Researcher: The target is ribonuclease VapC from Actinomycetes.

Target sequence: MQYLVDTSALIRIIRGQVDPAWERVVAEGRIAICEPVLRETMTVARKREYEALQDSLLEAYPWVDVPKPTWDYVRAMGGDLAKHSMHDMFSVADYLVAAVAIHLKLTVLHNDKDFVAAAAVFPQLEQKSVMETPDPA

Starting binder: MRRSEFMDRFRPYLYRLIEVFISFVSSISDSSSEDSEERLQRILKRLLSQVIIFLILNADDDDDDDEDE

This is the structural model for those sequences.
């Protein structure tokens, strides 16, 4: 497990809009999902397909809980972003994804330049655009 | 999405997933361990789930009746 997926990247992957090499990375179980991302992603589901989509996402993407120490990261991140006038940049879900990734030493996989900007402020935050090719294993 | 556009996207996607699976089968056949078989089963489940997700999100999105029936 190497990556924690953000909703912006997950949507691209599941619609087949990324480098084919990412399908192998998913199949290897190297891309994790957490609850905030699952909740956002499920908003695209039709009522009839809701359970099937959720079950399939949870099968394809290893699960990561949001651990209690993550909240310490969220508060600190908000303060640090504010020092750069960037405190309106992250949604609640973005904070949680970044904080979980920092805590568990995972790379945020995204299609959202806000994570690139945040990584310039937080050296602990590793990030990668899903629109690039995967790192070598 | 039109049926022809869907098939133009789905067929290459499916073939890529099949190729991924075959590559894992080839690499694991050299070890022939119980752990290798369990890993292959997890890979297959993830690949099948990827296909199911693609079908849900890309197959019927235009004028469908996604309301309660």
């Amino acid at each position: 497990m190497q990556y924690l997926v953000d909703t912006s990247a997950l949507i691209r992957i599941i619609r087949g809009q990324v480098d084919p090499a990412w399908e192998r990375v998913v199949a290897e179980g190297r891309i994790a999902i957490c609850e905030p991302v699952l909740r956002e992603t499920m908003t695209v589901a039709r009522k009839r397909e809701y359970e099937a989509l959720q079950d399939s996402l949870l099968e394809a993407y290893p699960w990561v809980d949001v651990p209690k120490p993550t909240w310490d990261y969220v508060r600190a991140m908000g303060g640090d972003l504010a020092k750069h006038s960037m405190h309106d940049m992250f949604s609640v879900a973005d904070y949680l994804v970044a904080a979980v990734a920092i805590h568990l030493k995972l790379t945020v996989l995204h299609n959202d330049k806000d994570f690139v900007a945040a990584a310039a402020v937080f050296p602990q935050l590793e990030q990668k655009s899903v629109m690039e090719t995967p790192d070598p294993a | 999405m039109r049926r022809s556009e869907f098939m133009d996207r789905f067929r290459p996607y499916l073939y890529r997933l099949i190729e991924v699976f075959i590559s894992f089968v080839s690499s694991i056949s050299d070890s022939s361990s119980e752990d290798s078989e369990e890993r292959l089963q997890r890979i297959l489940k993830r690949l099948l789930s990827q296909v199911i997700i693609f079908l849900i999100l890309n197959a019927d999105d235009d004028d469908d009746d996604d309301e309660d029936e």

Every binding effect discussed here is inferred by computation; none has been observed in an experiment. The starting binder is the current lead. The first variant makes one edit in its helix 2, L57Y. What does it do?

Modeller: It leaves the score about where it was, so the current lead stays. The binder's Leu57 packs on the target's Ile14 and Leu53. Tyr57 keeps Ile14 but trades Leu53 for the target's Val44. Nearby, the binder's Asn58 gains a hydrogen bond to the backbone of Ile14, while its Tyr13 loses contact with the target's Glu23. Tyrosine is larger but still largely nonpolar, which may be why it is tolerated.

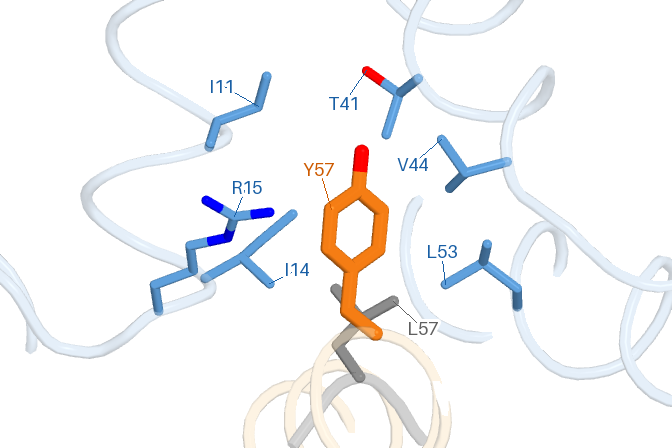
L57Y in close-up, with the old side chain gray, the new one orange and target residues including Ile14, Val44 and Leu53 blue. The close-ups each come from a single predicted structure, whose polar contacts are dashed; a bond that most other predictions lack is treated as absent in the text.

Researcher: Next, four edits along helix 2 of the current lead: I43L, K45R, R46V and I56M. How does that variant fare?

Modeller: It is inferior by the score, and the current lead stays. Leu43 still packs on the target's Ala27, Met56 keeps all its predecessor's contacts, and Arg45 even adds a salt bridge to the target's Glu59. The clearest loss is at binder position 46. Arg46 hydrogen-bonds to the backbone of Ala27 and lies against Ala27, Gly29 and Ala60; Val46 has no such bond and misses Gly29. Losing that polar contact probably hurts, though four edits came together and none can be blamed alone.

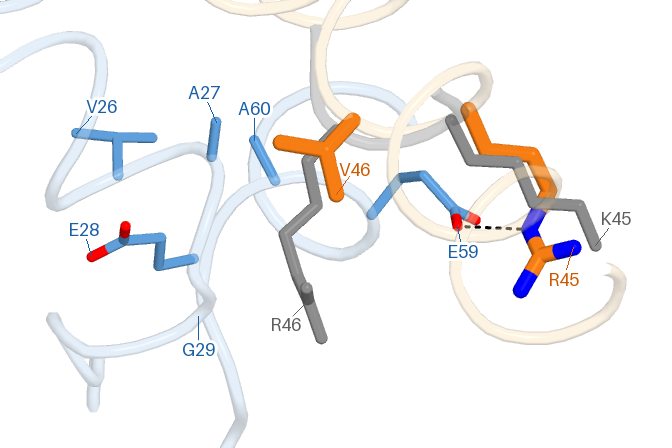
R46V and K45R in close-up, with target residues including Ala27, Gly29, Glu59 and Ala60.

Researcher: Now a single edit in the middle of helix 2, Q50M. Does it matter?

Modeller: Yes, the modelled interaction gets stronger, and this variant becomes the current lead. Gln50 packs on the target's Val26; Met50 keeps that contact and adds the target's Glu23. A flexible, nonpolar side chain plausibly suits Val26 better than a polar amide does. Since this is the only edit, the gain belongs to it.

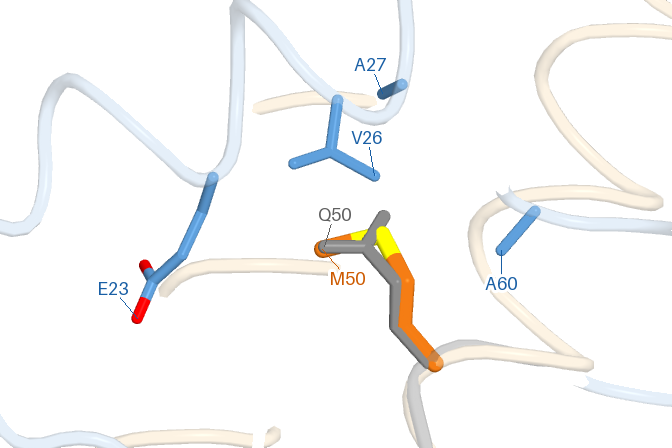
Q50M in close-up, with target residues including Glu23 and Val26.

Researcher: With Met50 in place, take Y13N and R16Q in helix 1 together with M50V and I53K in helix 2. What is predicted?

Modeller: A heavily destabilized complex; the current lead stays. The model doesn't settle on a reliable placement, so the new contacts can't be read. In the lead, Tyr13 packs on Glu23, Arg16 packs on Pro20 and forms a salt bridge with Glu23, and Ile53 fills a largely greasy patch of target Ile14, Leu53, Ser56 and Leu57. Putting a charged lysine on that patch is a likely problem, but the edits aren't separated.

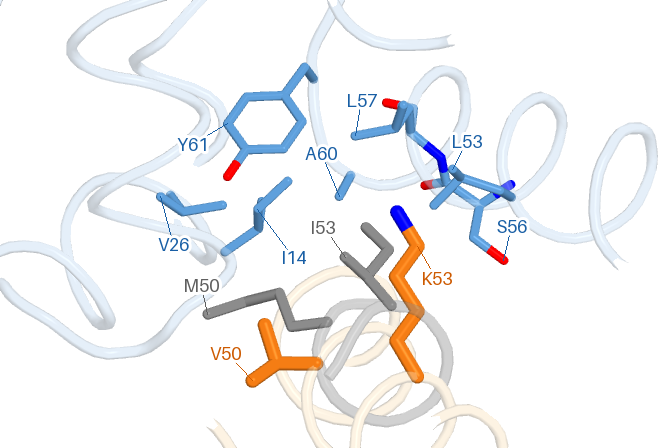
I53K and M50V laid onto the earlier design's pose, with target residues including Ile14, Val26, Leu53 and Leu57.

Researcher: Another mixed variant: R16K, L17V and F24Y in helix 1, plus I52S in helix 2. Is it better or worse than the current lead?

Modeller: Worse: the modelled interaction weakens, and the lead is unchanged. Lys16 still packs on the target's Pro20 but gives up the salt bridge to Glu23. Val17 loses the hold Leu17 had on Glu23, and Ser52 only grazes the target's Ser56, where Ile52 packed. Tyr24 keeps its contacts with Arg24 and Glu28 and adds a hydrogen bond to Glu28, and Met50 reaches Ala27. Those gains apparently don't cover the losses, perhaps because the smaller side chains at 17 and 52 bury less surface.

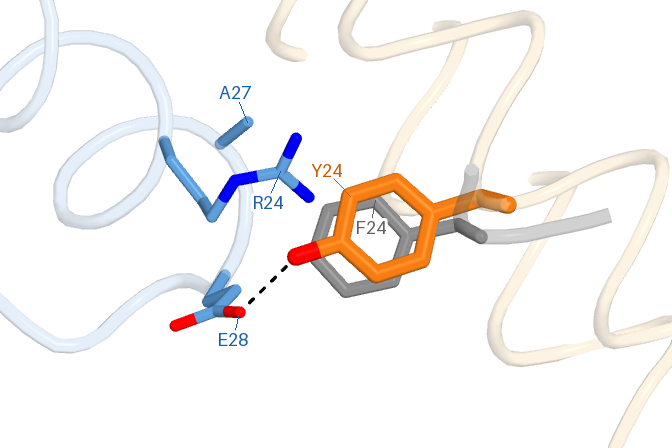
F24Y in close-up, with the target's Arg24, Ala27 and Glu28.

Researcher: What about S23D in helix 1 with R46I, L47M and M50Q in helix 2? The last of these restores the original glutamine.

Modeller: This variant is far inferior by the score, so the current lead stays. It does gain polar contacts: Asp23 forms a salt bridge with the target's Arg24, and Gln50 hydrogen-bonds to Glu23. Met47 still packs on Ala27. But Ile46 lacks Arg46's hydrogen bond to the backbone of Ala27, and the binder's Arg9, Arg16 and Leu17 each lose a contact in helix 1. The added polar contacts seem not to make up for what goes missing, though the edits can't be ranked.

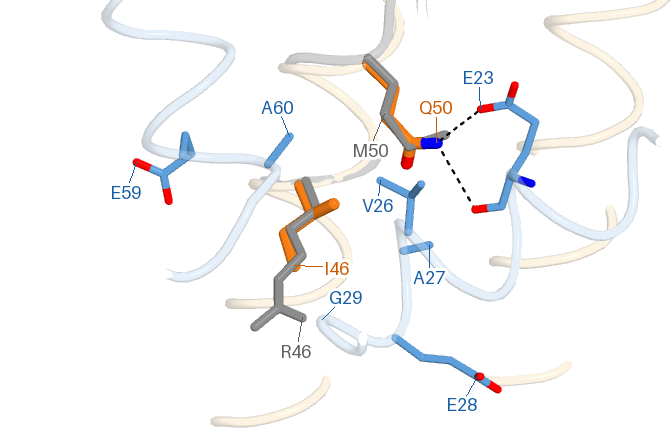
R46I and M50Q in close-up, with target residues including Glu23, Val26, Ala27 and Gly29.

Researcher: A single edit in helix 1 now: Y13E on the current lead.

Modeller: It is predicted to destabilize the complex, and the lead stands. Tyr13 packs on the target's Glu23; Glu13 puts a second negative charge close to it. Repulsion between the two is the likely reason. The binder's Leu57 also loses its contact with the target's Leu53.

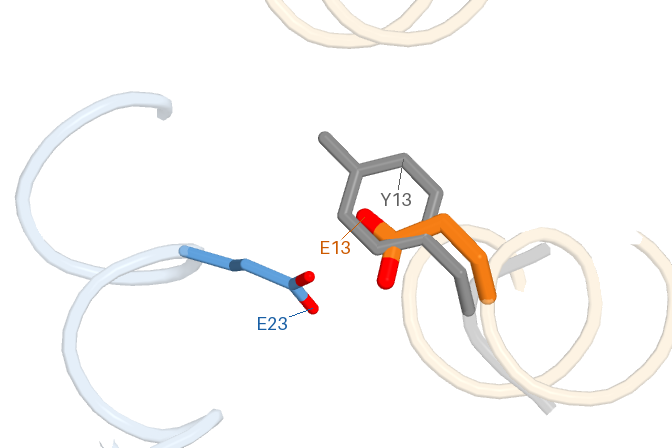
Y13E in close-up, beside the target's Glu23.

Researcher: And R9Q with R16Y in helix 1, combined with I43W and I53V in helix 2?

Modeller: By a wide margin, the modelled interaction gets weaker. The current lead remains. Again there is no trustworthy placement to read. What is at stake is clear from the lead: Arg9's hydrogen bond to the backbone of the target's Arg15, Arg16's salt bridge to Glu23, Ile43's packing on Ala27 and Ile53's broad greasy contact. The bulk of Trp43 or the loss of Arg16's charge could be responsible; the variant can't say which.

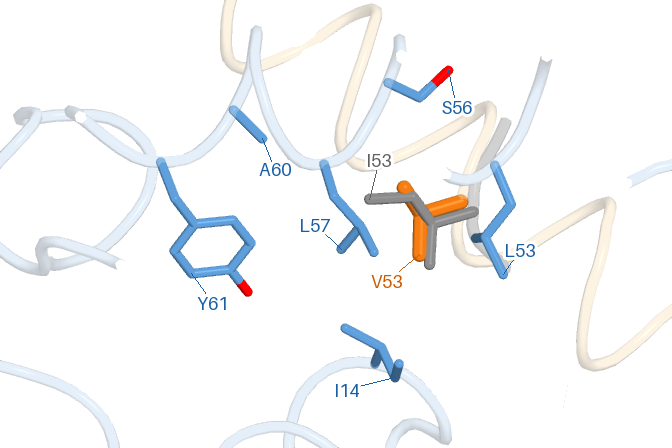
I53V in close-up, with target residues including Ile14, Leu53, Ser56 and Leu57.

Researcher: Suppose the edits are V20D and F24D in helix 1, and K45N and R46Q in helix 2.

Modeller: The complex is predicted to be strongly destabilized, and the lead is kept. No dependable pose emerges here either. In the lead, Val20 packs on the target's Arg24, Phe24 on Arg24 and Glu28, Lys45 on Glu59, and Arg46 holds the backbone of Ala27. The variant removes two positive charges and adds two negative ones facing a stretch that includes Glu28 and Glu59, so unfavorable charge is a reasonable suspicion.

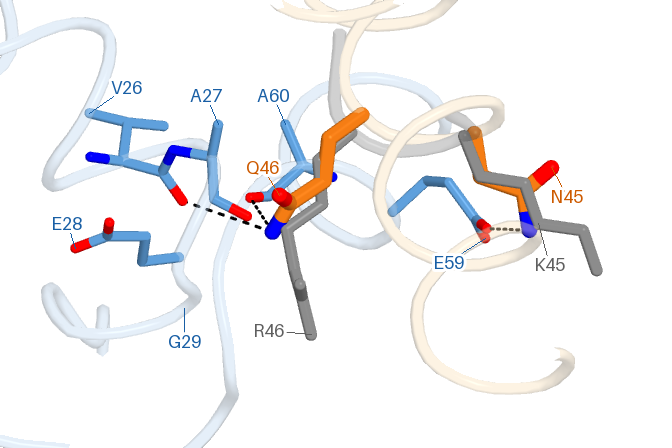
R46Q and K45N in close-up, with target residues including Ala27, Gly29, Glu59 and Ala60.

Researcher: Y13L comes next, alongside S32G in a loop, E38R in helix 2 and D65S in the C-terminal loop.

Modeller: The score hardly moves, and the current lead stays. Leu13 only brushes the target's Glu23, and the binder's Leu57 loses Leu53. Positions 32, 38 and 65 have no steady contact with the target before or after. Leucine brings no charge near Glu23, which may be why it avoids the penalty seen with Glu13.

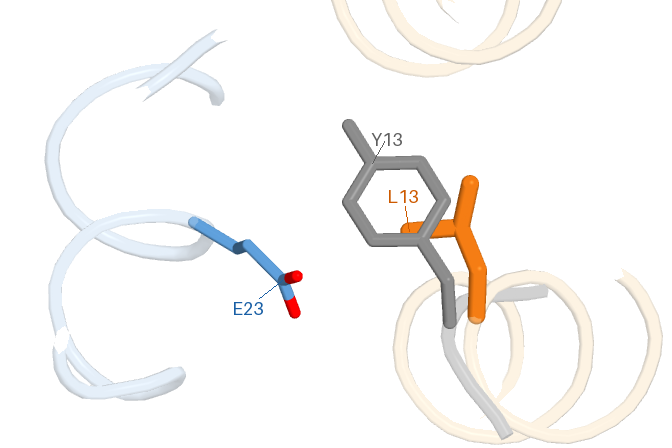
Y13L in close-up, beside the target's Glu23.

Researcher: What if R9Q is made by itself?

Modeller: Practically nothing changes by the score, and the lead stays. Arg9's hydrogen bond to the backbone of the target's Arg15 disappears, and Gln9 makes no steady contact. That bond apparently contributes little.

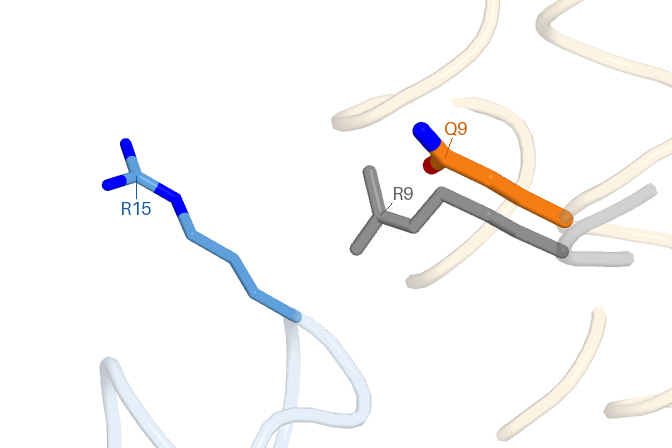
R9Q in close-up, beside the target's Arg15.

Researcher: L47I, alone in helix 2?

Modeller: It is a match for the current lead, which is retained. Both side chains pack on the target's Ala27. They are equal in size and both nonpolar, which fits the flat result.

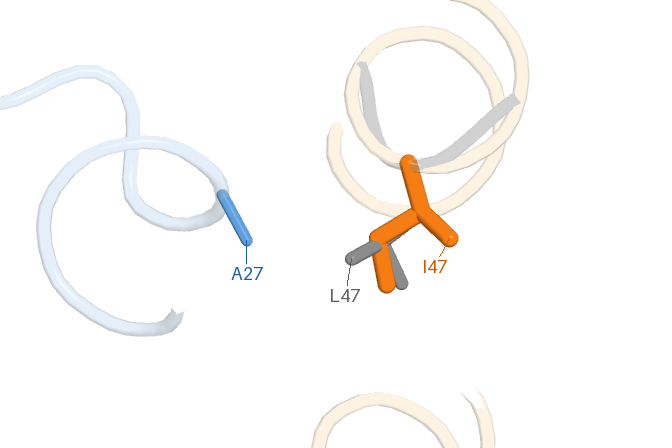
L47I in close-up, beside the target's Ala27.

Researcher: The same swap in helix 1, then: L17I.

Modeller: Neither superior nor inferior to any real degree; the lead stays. Ile17 keeps Leu17's contact with the target's Glu23, again with no change in size or polarity.

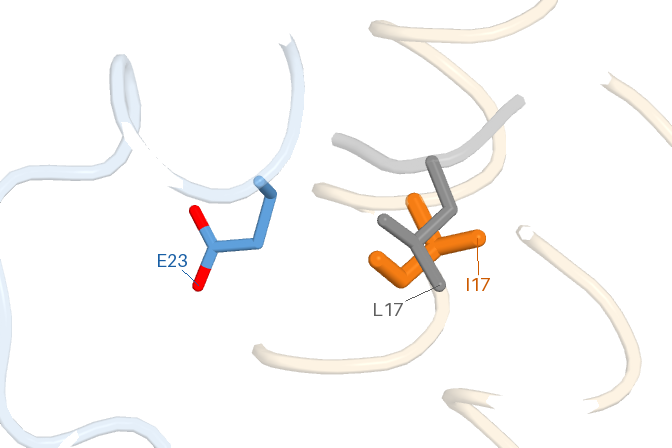
L17I in close-up, beside the target's Glu23.

Researcher: Now four edits at once: Y13L and F24A in helix 1, S49A and I52R in helix 2.

Modeller: This variant is superior by the score and becomes the current lead. Ala24 gives up Phe24's contacts with the target's Arg24 and Glu28, and Leu13 only brushes Glu23. Ala49 keeps Ser49's contacts with Ser56, Glu59 and Ala60. Arg52 swaps Ile52's packing on Ser56 for a salt bridge with Glu59, while Met50 gains Ala27 and Lys45 lets go of Glu59. The new pairing of opposite charges may help, but the gain belongs to the set.

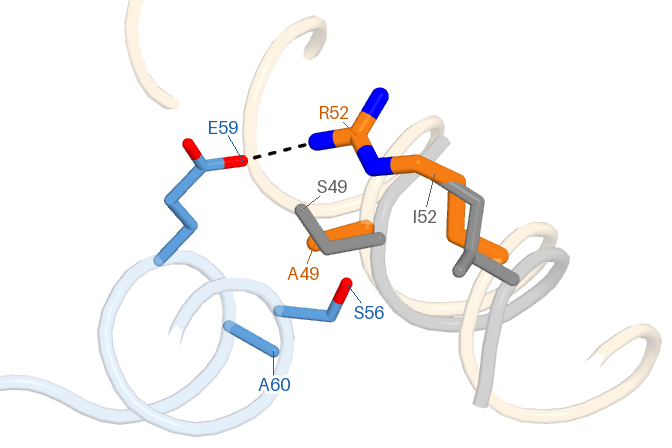
S49A and I52R in close-up, with the target's Ser56, Glu59 and Ala60.

Researcher: On this new lead, D63Y in the C-terminal loop?

Modeller: No meaningful difference, so the lead holds. Asp63 only grazes the target's Arg46, and Tyr63 has no steady contact. There was little there to lose.

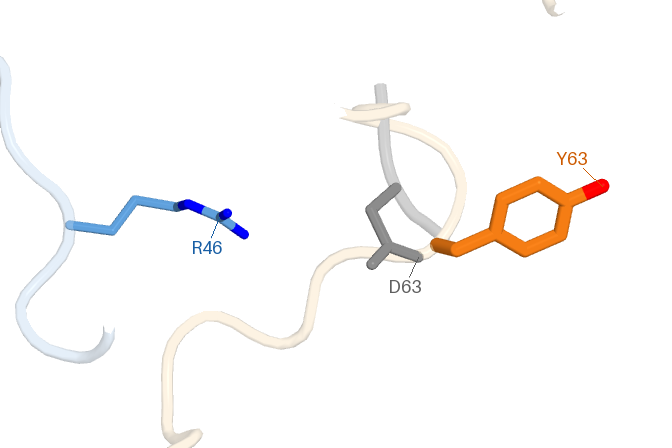
D63Y in close-up, beside the target's Arg46.

Researcher: Consider R9Q and S23E in helix 1, D60K at the end of helix 2, and E67R in the C-terminal loop.

Modeller: The variant scores on a par with the current lead, which stays. Glu23 turns Ser23's hydrogen bond to the target's Arg24 into a salt bridge. Against that, Gln9 and Arg67 lose their partners, target Arg15 and Arg48. Lys60 replaces Asp60's salt bridge to the target's Arg46 with a like charge. The contacts alone would suggest a loss; perhaps the charge pair at 23 compensates.

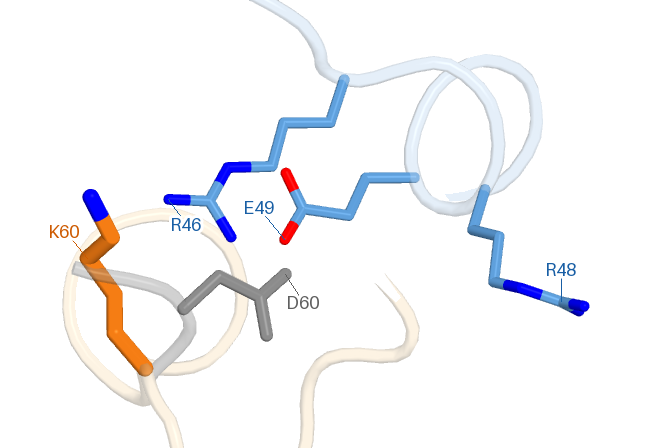
D60K in close-up, with the target's Arg46, Arg48 and Glu49.

Researcher: V20I, by itself in helix 1?

Modeller: The modelled interaction is essentially as strong as before, and the lead is unchanged. Ile20 keeps Val20's contact with the target's Arg24 and adds Glu23. One extra carbon is a small change, and so is its effect.

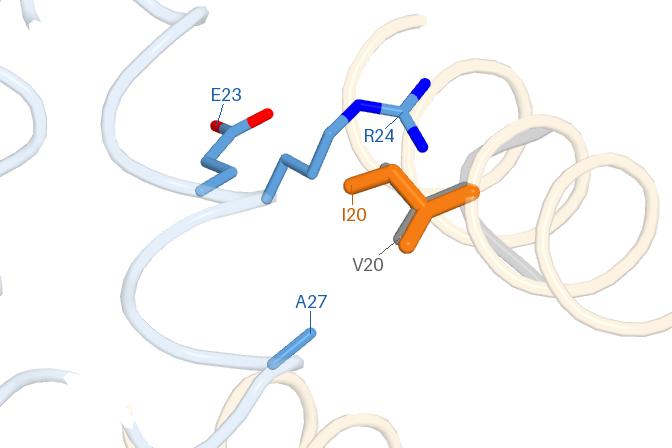
V20I in close-up, with the target's Glu23, Arg24 and Ala27.

Researcher: And V20I again, with L17F, R52E and D60K?

Modeller: It comes out level, so the lead stays. Phe17 still packs on Glu23, and Ile20 touches Glu23 and Arg24. Glu52 loses the salt bridge to the target's Glu59 and rests on Ser56 instead, while Lys60 again sits near Arg46 with the same charge. The contacts don't explain why these losses cost so little.

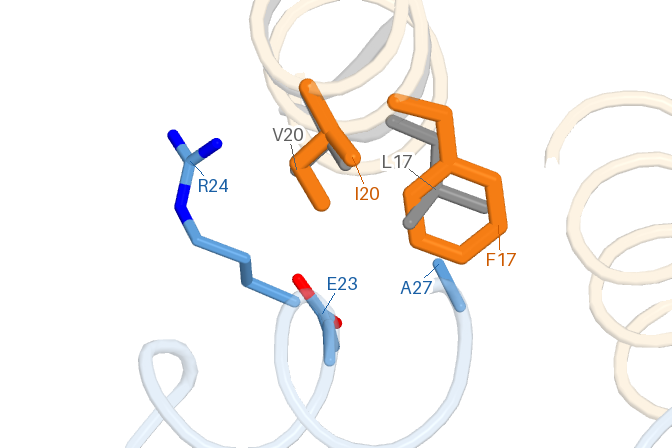
V20I and L17F in close-up, with the target's Glu23, Arg24 and Ala27.

Researcher: Which design stands at the end, and what does this target want from a binder?

Modeller: The best is the lead carrying Y13L, F24A, S49A, Q50M and I52R, predicted to be far superior to the starting binder.

Final design: MRRSEFMDRFRPLLYRLIEVFISAVSSISDSSSEDSEERLQRILKRLLAMVRIFLILNADDDDDDDEDE

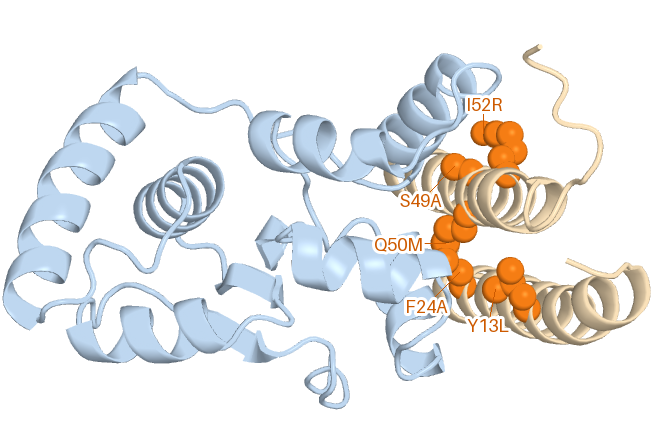
The whole final complex, target pale blue and binder pale orange, with the side chains that differ from the start as orange spheres.

Modeller: The predictions favor a helix 2 that lays nonpolar side chains on the target. Met50, against Glu23, Val26 and Ala27, is the best-supported choice, because Q50M was tested alone. Ile53, Ile56 and Leu57 cover the greasy patch around Ile14, Ala52, Leu53 and Leu57; Tyr57 is also tolerated. At 47, leucine and isoleucine serve equally well against Ala27.

Arg46 looks worth keeping for its hold on the backbone of Ala27: every variant that replaces it loses, though always with other edits. Arg16, facing Glu23, carries the same lesson and the same doubt.

In helix 1, position 17 accepts leucine, isoleucine or phenylalanine, and position 20 valine or isoleucine. Position 24 needs no large aromatic, since alanine sits in the best design. Arg9 looks dispensable.

What to avoid most clearly is a negative charge at 13, near Glu23. Lysine at 53 is also suspect, though never tested alone. Salt bridges at the edge deserve caution: those of Arg52 and Asp60 can be lost within a variant that still scores level, so a new charge pair is no guarantee of a stronger predicted interaction.